Mutating a minibinder against a Kitasatospora collagenase

The surface this binder covers is a group of beta strands and adjoining loops on a microbial collagenase from an unclassified Kitasatospora. The 68-residue minibinder pairs its second and third strands with the target's and lays helices alongside. All complexes described here are models, and the outcomes drawn from them are predictions rather than measurements.

Target sequence: MRNCTCHLAVGAPRRPPTPGRGAPTAPECTGPDTRQLDRGCGRSGVAATAGNYAYFYLYVPAGTTGLTITAAGGTGNADLYYSGSDWATTGSSTARSTGGGNAETLTVSNPHAGYHYVSLYGQQSFGGVSVSTSY

Starting binder sequence: QAKRYRFRLPDGTTIEFPAEQLERGRIEFALTVPEEYVEALRRLMRRDPVEGMRALAKVAGAEFEEVN

Folding the sequences together gives this model.
């Protein structure tokens, strides 16, 4: 008997892609490393070509009850990847939010203290996307 | 109020998501399951996503629960 370690789509087949809602209104993060996200802020103007990633990380303090990660706006088709342990890629992510367009979200309940990793993956080239976190 | 679900992976990571995301197939998890169960799990999830998630949790050693 062999095991499969793979991403499993859960639920019924999706309907065709639809336009997302408007962009998030979170303010721009102000730290010097443009890959770093922080509580209640985001990074705008995010872009990558198909097959490439835009990488982000954040520090979550102990006692946090929820971490919500949101992508929205822009053009193209980015998917949202999350990993609690290392840079998030198609091969090293724990969960992902997919679909047509760039409107994606993931919520982590009772996240561990420490660093968390988020990326946008170019399912197709994308540009002008905003990514933000709330915790 | 839309229903929400919580899925705790074997490593302790817990993802919360609305029922709509599950029903539309827009959320995916990295899980290790016996290969022989993969197609049966996919078939059940298409037919009954909630029962599919319950079965997936048992097979993968994860936990699945409703949160309102």
């Amino acid at each position: 008997m062999r095991n499969c370690t793979c991403h499993l789509a859960v639920g019924a087949p999706r309907r065709p892609p639809t336009p997302g809602r408007g962009a998030p209104t979170a303010p721009e993060c102000t730290g010097p490393d443009t890959r770093q996200l922080d509580r209640g802020c985001g990074r705008s103007g995010v872009a990558a070509t198909a097959g490439n990633y835009a990488y982000f990380y954040l520090y979550v303090p102990a006692g946090t009850t929820g971490l919500t990660i949101t992508a929205a706006g822009g053009t193209g088709n980015a998917d949202l990847y999350y990993s609690g342990s290392d840079w998030a890629t198609t091969g090293s992510s724990t969960a992902r939010s997919t679909g047509g367009g760039n409107a994606e979200t993931l919520t982590v309940s009772n996240p561990h203290a420490g660093y968390h990793y988020v990326s946008l993956y170019g399912q197709q080239s994308f540009g002008g996307v905003s990514v933000s976190t709330s915790y | 109020q839309a229903k929400r679900y919580r899925f705790r992976l074997p490593d302790g990571t817990t993802i919360e998501f609305p029922a709509e995301q599950l029903e539309r197939g827009r959320i995916e998890f990295a899980l290790t399951v016996p290969e022989e169960y993969v197609e049966a799990l996919r078939r059940l999830m298409r037919r009954d996503p909630v029962e599919g998630m319950r079965a997936l949790a048992k097979v993968a050693g994860a936990e699945f629960e409703e949160v309102n």

Each mutant is made from the best binder so far, called the baseline, and compared with it. Mutations are always in the binder.

E28R is computed to be strongly unfavorable. In strand 3, E28 lies against target L8 and A9 and holds target R96 through backbone hydrogen bonding and a salt bridge. The mutant cannot be placed reliably, but the reversed charge probably turns attraction to R96 into repulsion.

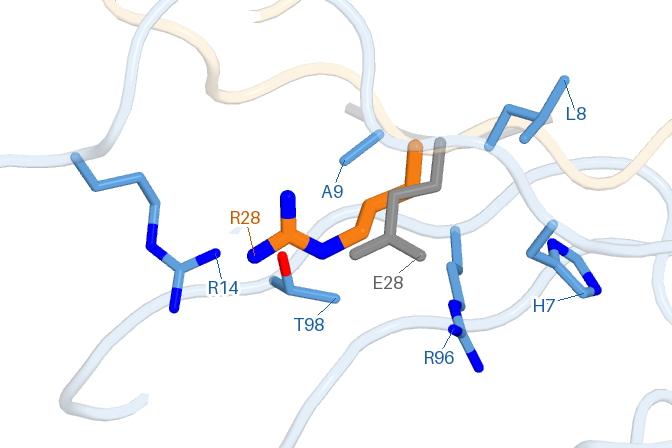
E28R overlaid on the baseline pose, with the old side chain gray, the new one orange and target residues, including R14 and R96, blue. The close-ups each come from a single predicted structure, whose polar contacts are dashed; only those that persist from model to model count as bonds in the text.

I27T, one position earlier, is also computed to be highly unfavorable. I27 pairs its backbone with target V10 and rests against target L106. No dependable pose emerges with threonine, which may be too small and polar for this hydrophobic spot.

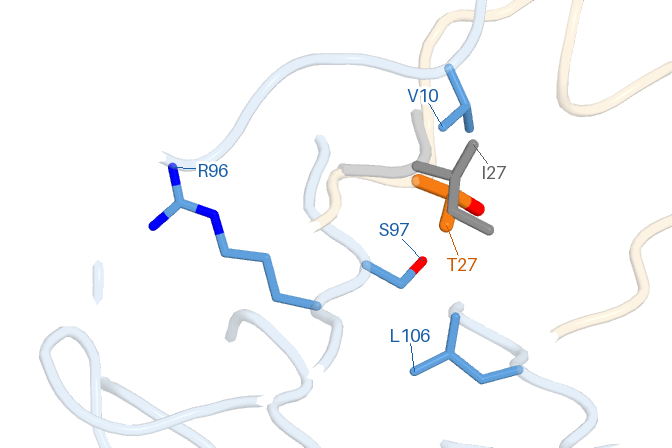
I27T beside target V10, S97 and L106.

For I27M+L31Y+L56A, the computed effect is neutral, and the baseline stays. M27 keeps the contact with target L106 and adds S97. Further along strand 3, Y31 retains the backbone bond to target C6 and reaches L8, while A56 in helix 3 gives up a marginal touch on that leucine. Gains and losses may cancel, but methionine appears tolerable in this company.

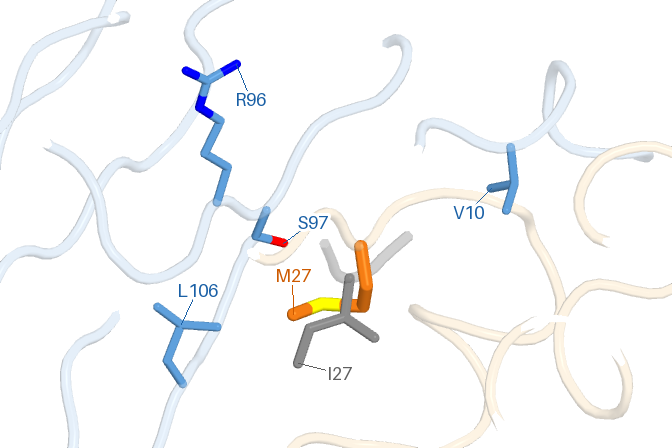
I27M with target V10, S97 and L106.

I15V+E16I+T32I is computed to be unfavorable. In strand 2, I15 contacts target A95 and V108, and E16 hydrogen-bonds to target T107 and S109. In strand 3, T32 hydrogen-bonds to target T5. Valine shortens a packing side chain and the isoleucines remove polar groups, but the mutant's pose is uncertain and no single cause can be identified.

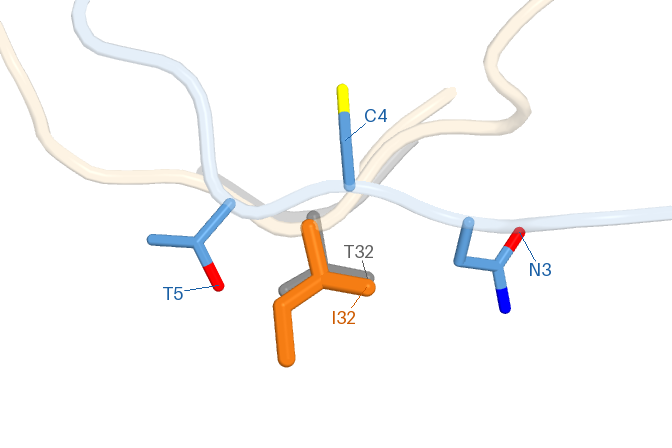
T32I next to target N3, C4 and T5.

The computed effect of R26I+F29M+R46N is unfavorable, with no trustworthy pose. R26, in strand 3, forms a salt bridge with target E104 and hydrogen-bonds to the backbone of T98 and A103. Binder F29 contacts target A95, and R46 in helix 2 only grazes target G11. Losing the polar contacts of R26 is a plausible cost, though the other mutations may contribute.

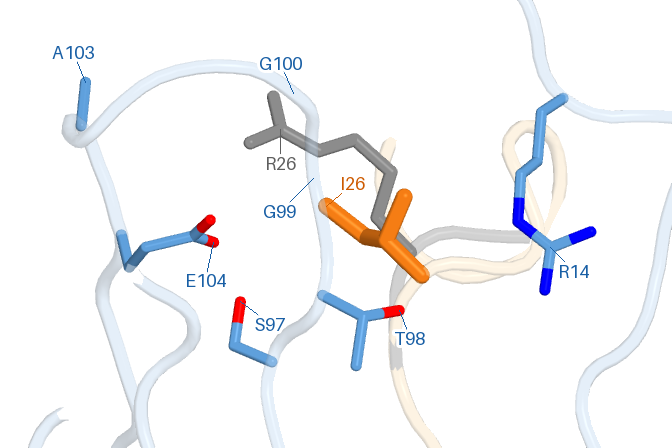
R26I among target R14, T98, A103 and E104.

A30L is computed to be favorable and becomes the baseline. In the middle of strand 3, alanine touches target H7 and T94. Leucine keeps both contacts and the backbone bond to T94, and extends to target T5, C6, S92 and S93. This wider coverage seems to outweigh the loss of packing between binder E16 and target T107, and between binder P34 and target M1.

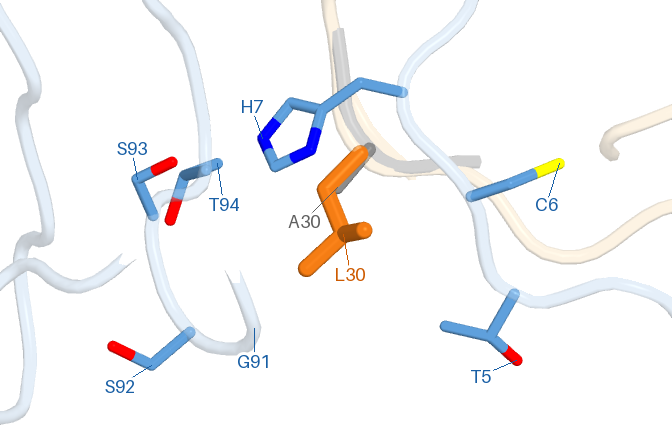
A30L with target T5, H7, S93 and T94.

G25D+I27F+L56Y comes out as strongly unfavorable in the computation. G25 sits in a loop skimming target V10 to A12, I27 pairs with V10, and L56 now leans on target L8. All three replacements are larger, and aspartate also restricts a backbone that glycine leaves flexible. Crowding or loop strain could be responsible, but there is no reliable pose to check.

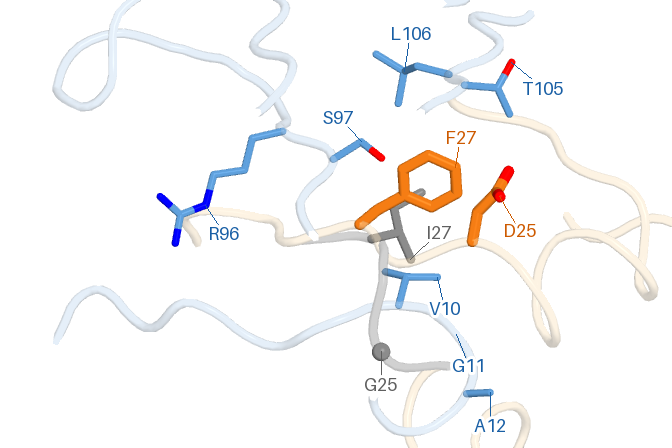
I27F and G25D near target V10, G11, A12 and L106.

P34V is computed to be very unfavorable. P34, at the end of strand 3, merely brushes target R2 and N3, and the mutant's placement is unresolved, so contacts do not explain the result. Proline may set the backbone shape leading into helix 2.

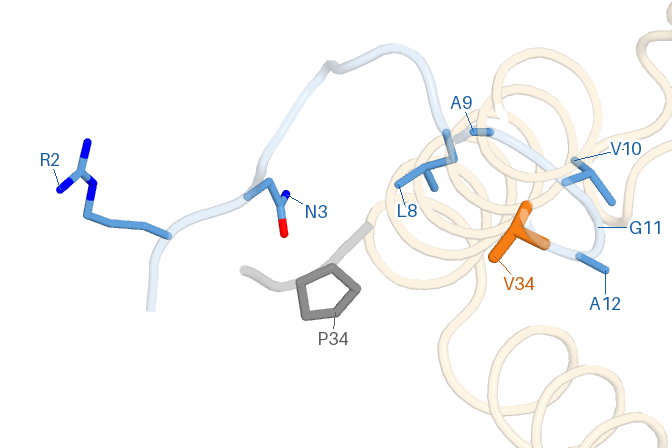
P34V overlaid on the baseline pose, with target residues including R2 and N3.

With E28Y, the computed outcome is again strongly unfavorable. Tyrosine cannot make glutamate's salt bridge to target R96, and the model settles on no clear arrangement. Since an uncharged replacement fares badly just as a positive one does, the negative charge itself probably matters.

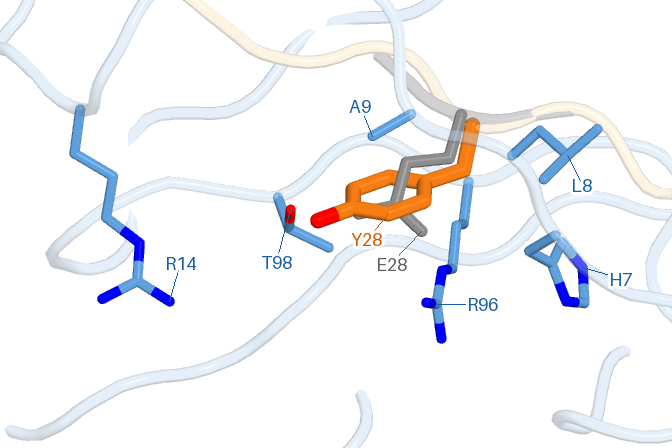
E28Y beside target H7, R14, R96 and T98.

E36S is computed to be neutral and is not kept. E36, in helix 2, touches target M1, whereas serine has no lasting contact. Binder L30 also loses its touch on target S92. Neither contact appears to count for much.

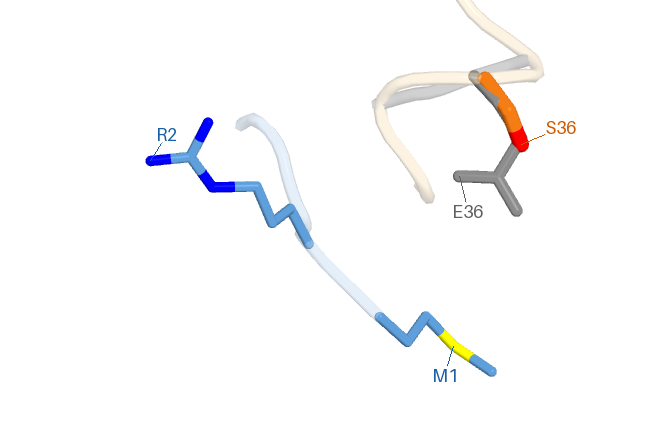
E36S near target M1 and R2.

The computation finds T14N+V33N+M53Y highly unfavorable. T14 pairs with target S109, V33 in strand 3 pairs with target C4 and contacts L8, and M53 in helix 3 covers target V10. The new contacts cannot be assigned. Asparagine generally suits strands less well than threonine or valine, and tyrosine may crowd V10, but these effects cannot be separated.

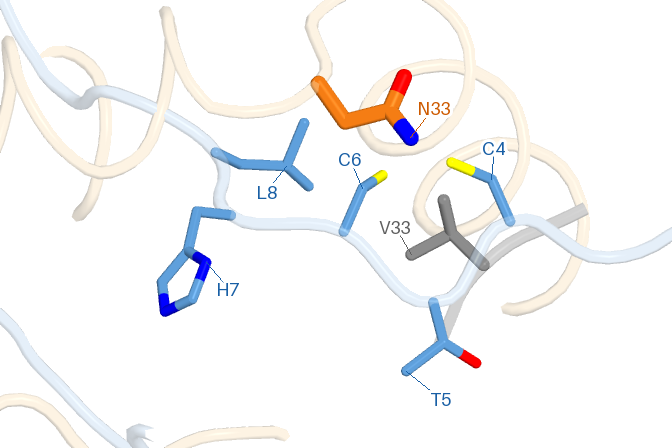
V33N overlaid on the baseline pose, along target C4 to L8.

L9M is computed to be favorable and is carried forward. In strand 1, both side chains contact target T94. Elsewhere, binder E23 loses a backbone bond to target A12, and binder L30 loses contact with target S92. The contacts therefore do not account for the gain, although flexible methionine might fit against T94 more comfortably.

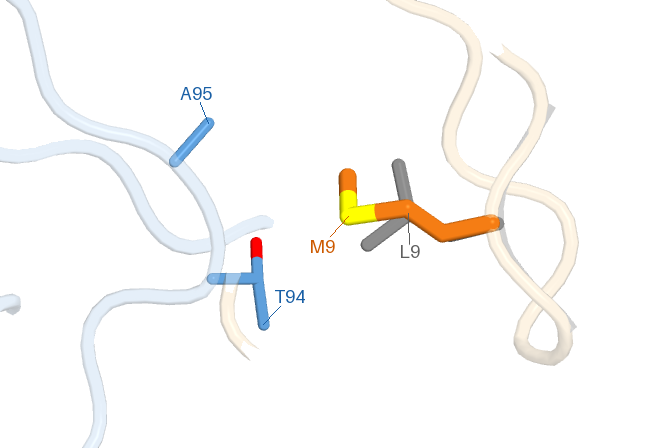
L9M beside target T94 and A95.

L30A, a return to the starting residue, is computed to be strongly unfavorable. Alanine preserves the backbone bond to target T94 and the contact with H7, but stops packing against T5, C6, S93 and T94. New contacts from binder T13 and E16 do not compensate. This reversal supports the inference that position 30 needs side-chain bulk as well as strand pairing.

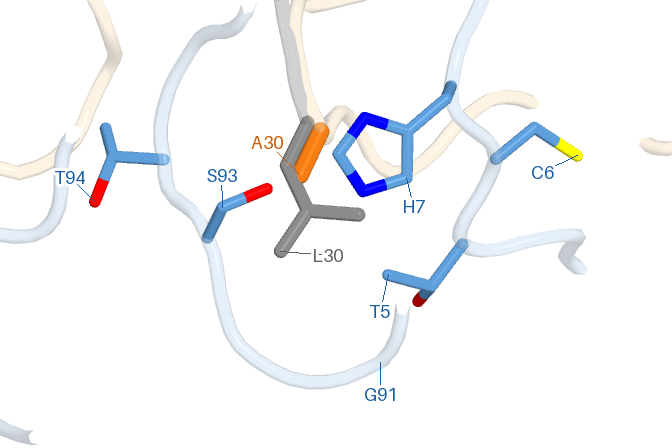
L30A with target T5, C6, H7, S93 and T94.

Together, M45L+E51R+V67I are computed to be favorable, and all three enter the baseline. In helix 2, M45 contacts target L8 and A9, whereas L45 contacts V10. Binder L31 now packs against target L8, and binder E28 gains a second salt bridge, to target R14. Positions 51 in helix 3 and 67 in strand 4 have no persistent target contact before or after. That makes M45L the most direct candidate, but it is not tested alone.

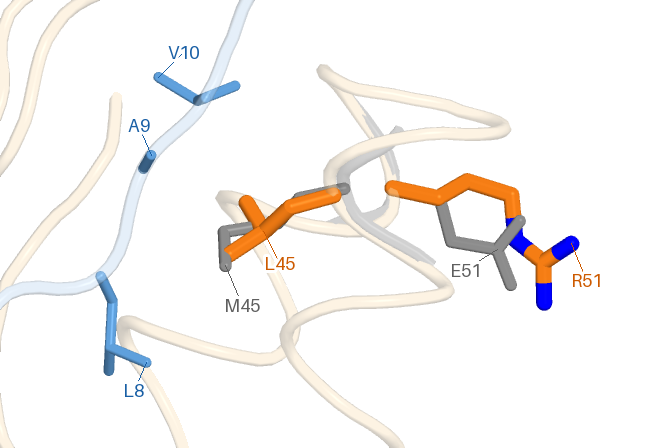
M45L and E51R, with target L8, A9 and V10.

L30F makes essentially no computed difference, so leucine stays. Phenylalanine keeps target S93 and T94 but trades T5, C6 and H7 for A9, Y81, A95 and R96. Binder L22 and G25 meanwhile lose their backbone bonds to target A12. A large hydrophobic side chain apparently has two comparable ways to sit here.

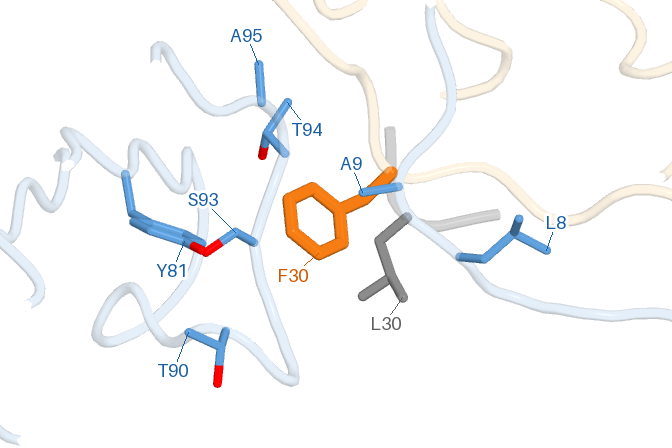
L30F among target A9, Y81, S93, T94 and A95.

L30T is computed to be strongly unfavorable. Threonine adds hydrogen bonds to target H7 and the backbone of S93, but gives up leucine's packing against T5, C6 and S93. Binder M9 loses target T94, and the backbone bonds to target A12 disappear. The new polar contacts seem a poor substitute for hydrophobic bulk, which fits the results for alanine, leucine and phenylalanine.

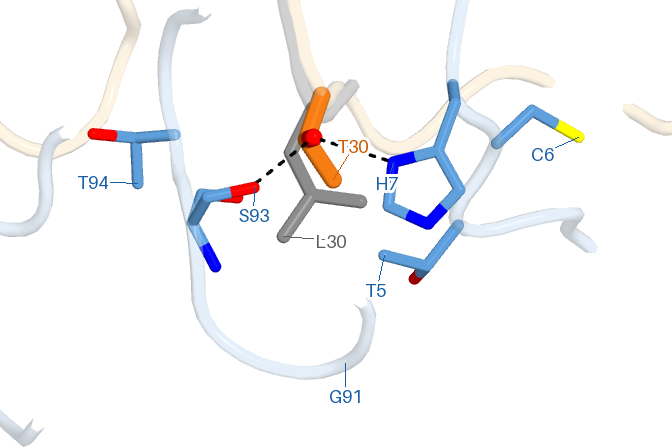
L30T with target T5, H7, S93 and T94.

The best design overall carries L9M+A30L+M45L+E51R+V67I. It is computed to be far more favorable than the start, and its interface is modeled with confidence.

Final binder sequence: QAKRYRFRMPDGTTIEFPAEQLERGRIEFLLTVPEEYVEALRRLLRRDPVRGMRALAKVAGAEFEEIN

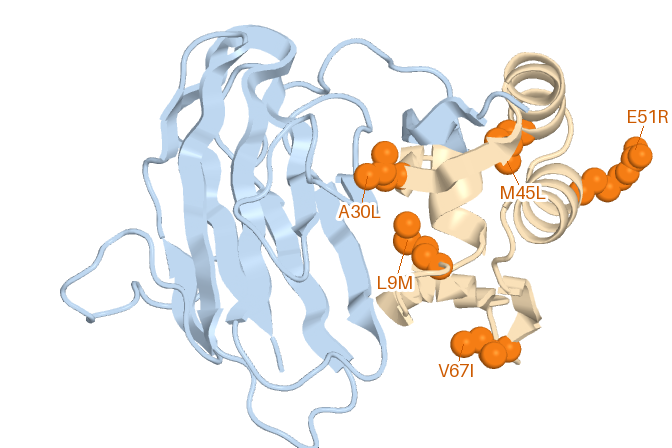
The final complex, with the target pale blue, the binder pale orange and side chains that differ from the start as orange spheres.

Against this target, the predictions favor a binder built around strand pairing. Binder positions 26 to 33 bond to the target backbone from C4 to V10 on one side and from T94 to T98 on the other, while binder 14 and 16 pair with target S109 and T107. On that framework, the clearest preferences are leucine or phenylalanine at 30, glutamate at 28 facing target R96 and R14, and proline at 34. Position 27 appears to need a medium-sized hydrophobic side chain, either isoleucine or possibly methionine, and methionine is preferred to leucine at 9. In the best model, nonpolar helix residues at 45, 53 and 56 cover target L8 and V10.

The predictions disfavor small or polar side chains at 30, threonine at 27, loss of the acid at 28 and valine at 34. Less certainly, because the evidence comes from combined mutations, they also argue against removing the polar groups at 16, 26 and 32, putting asparagine in the paired strands, and enlarging positions 25, 27 and 56 together.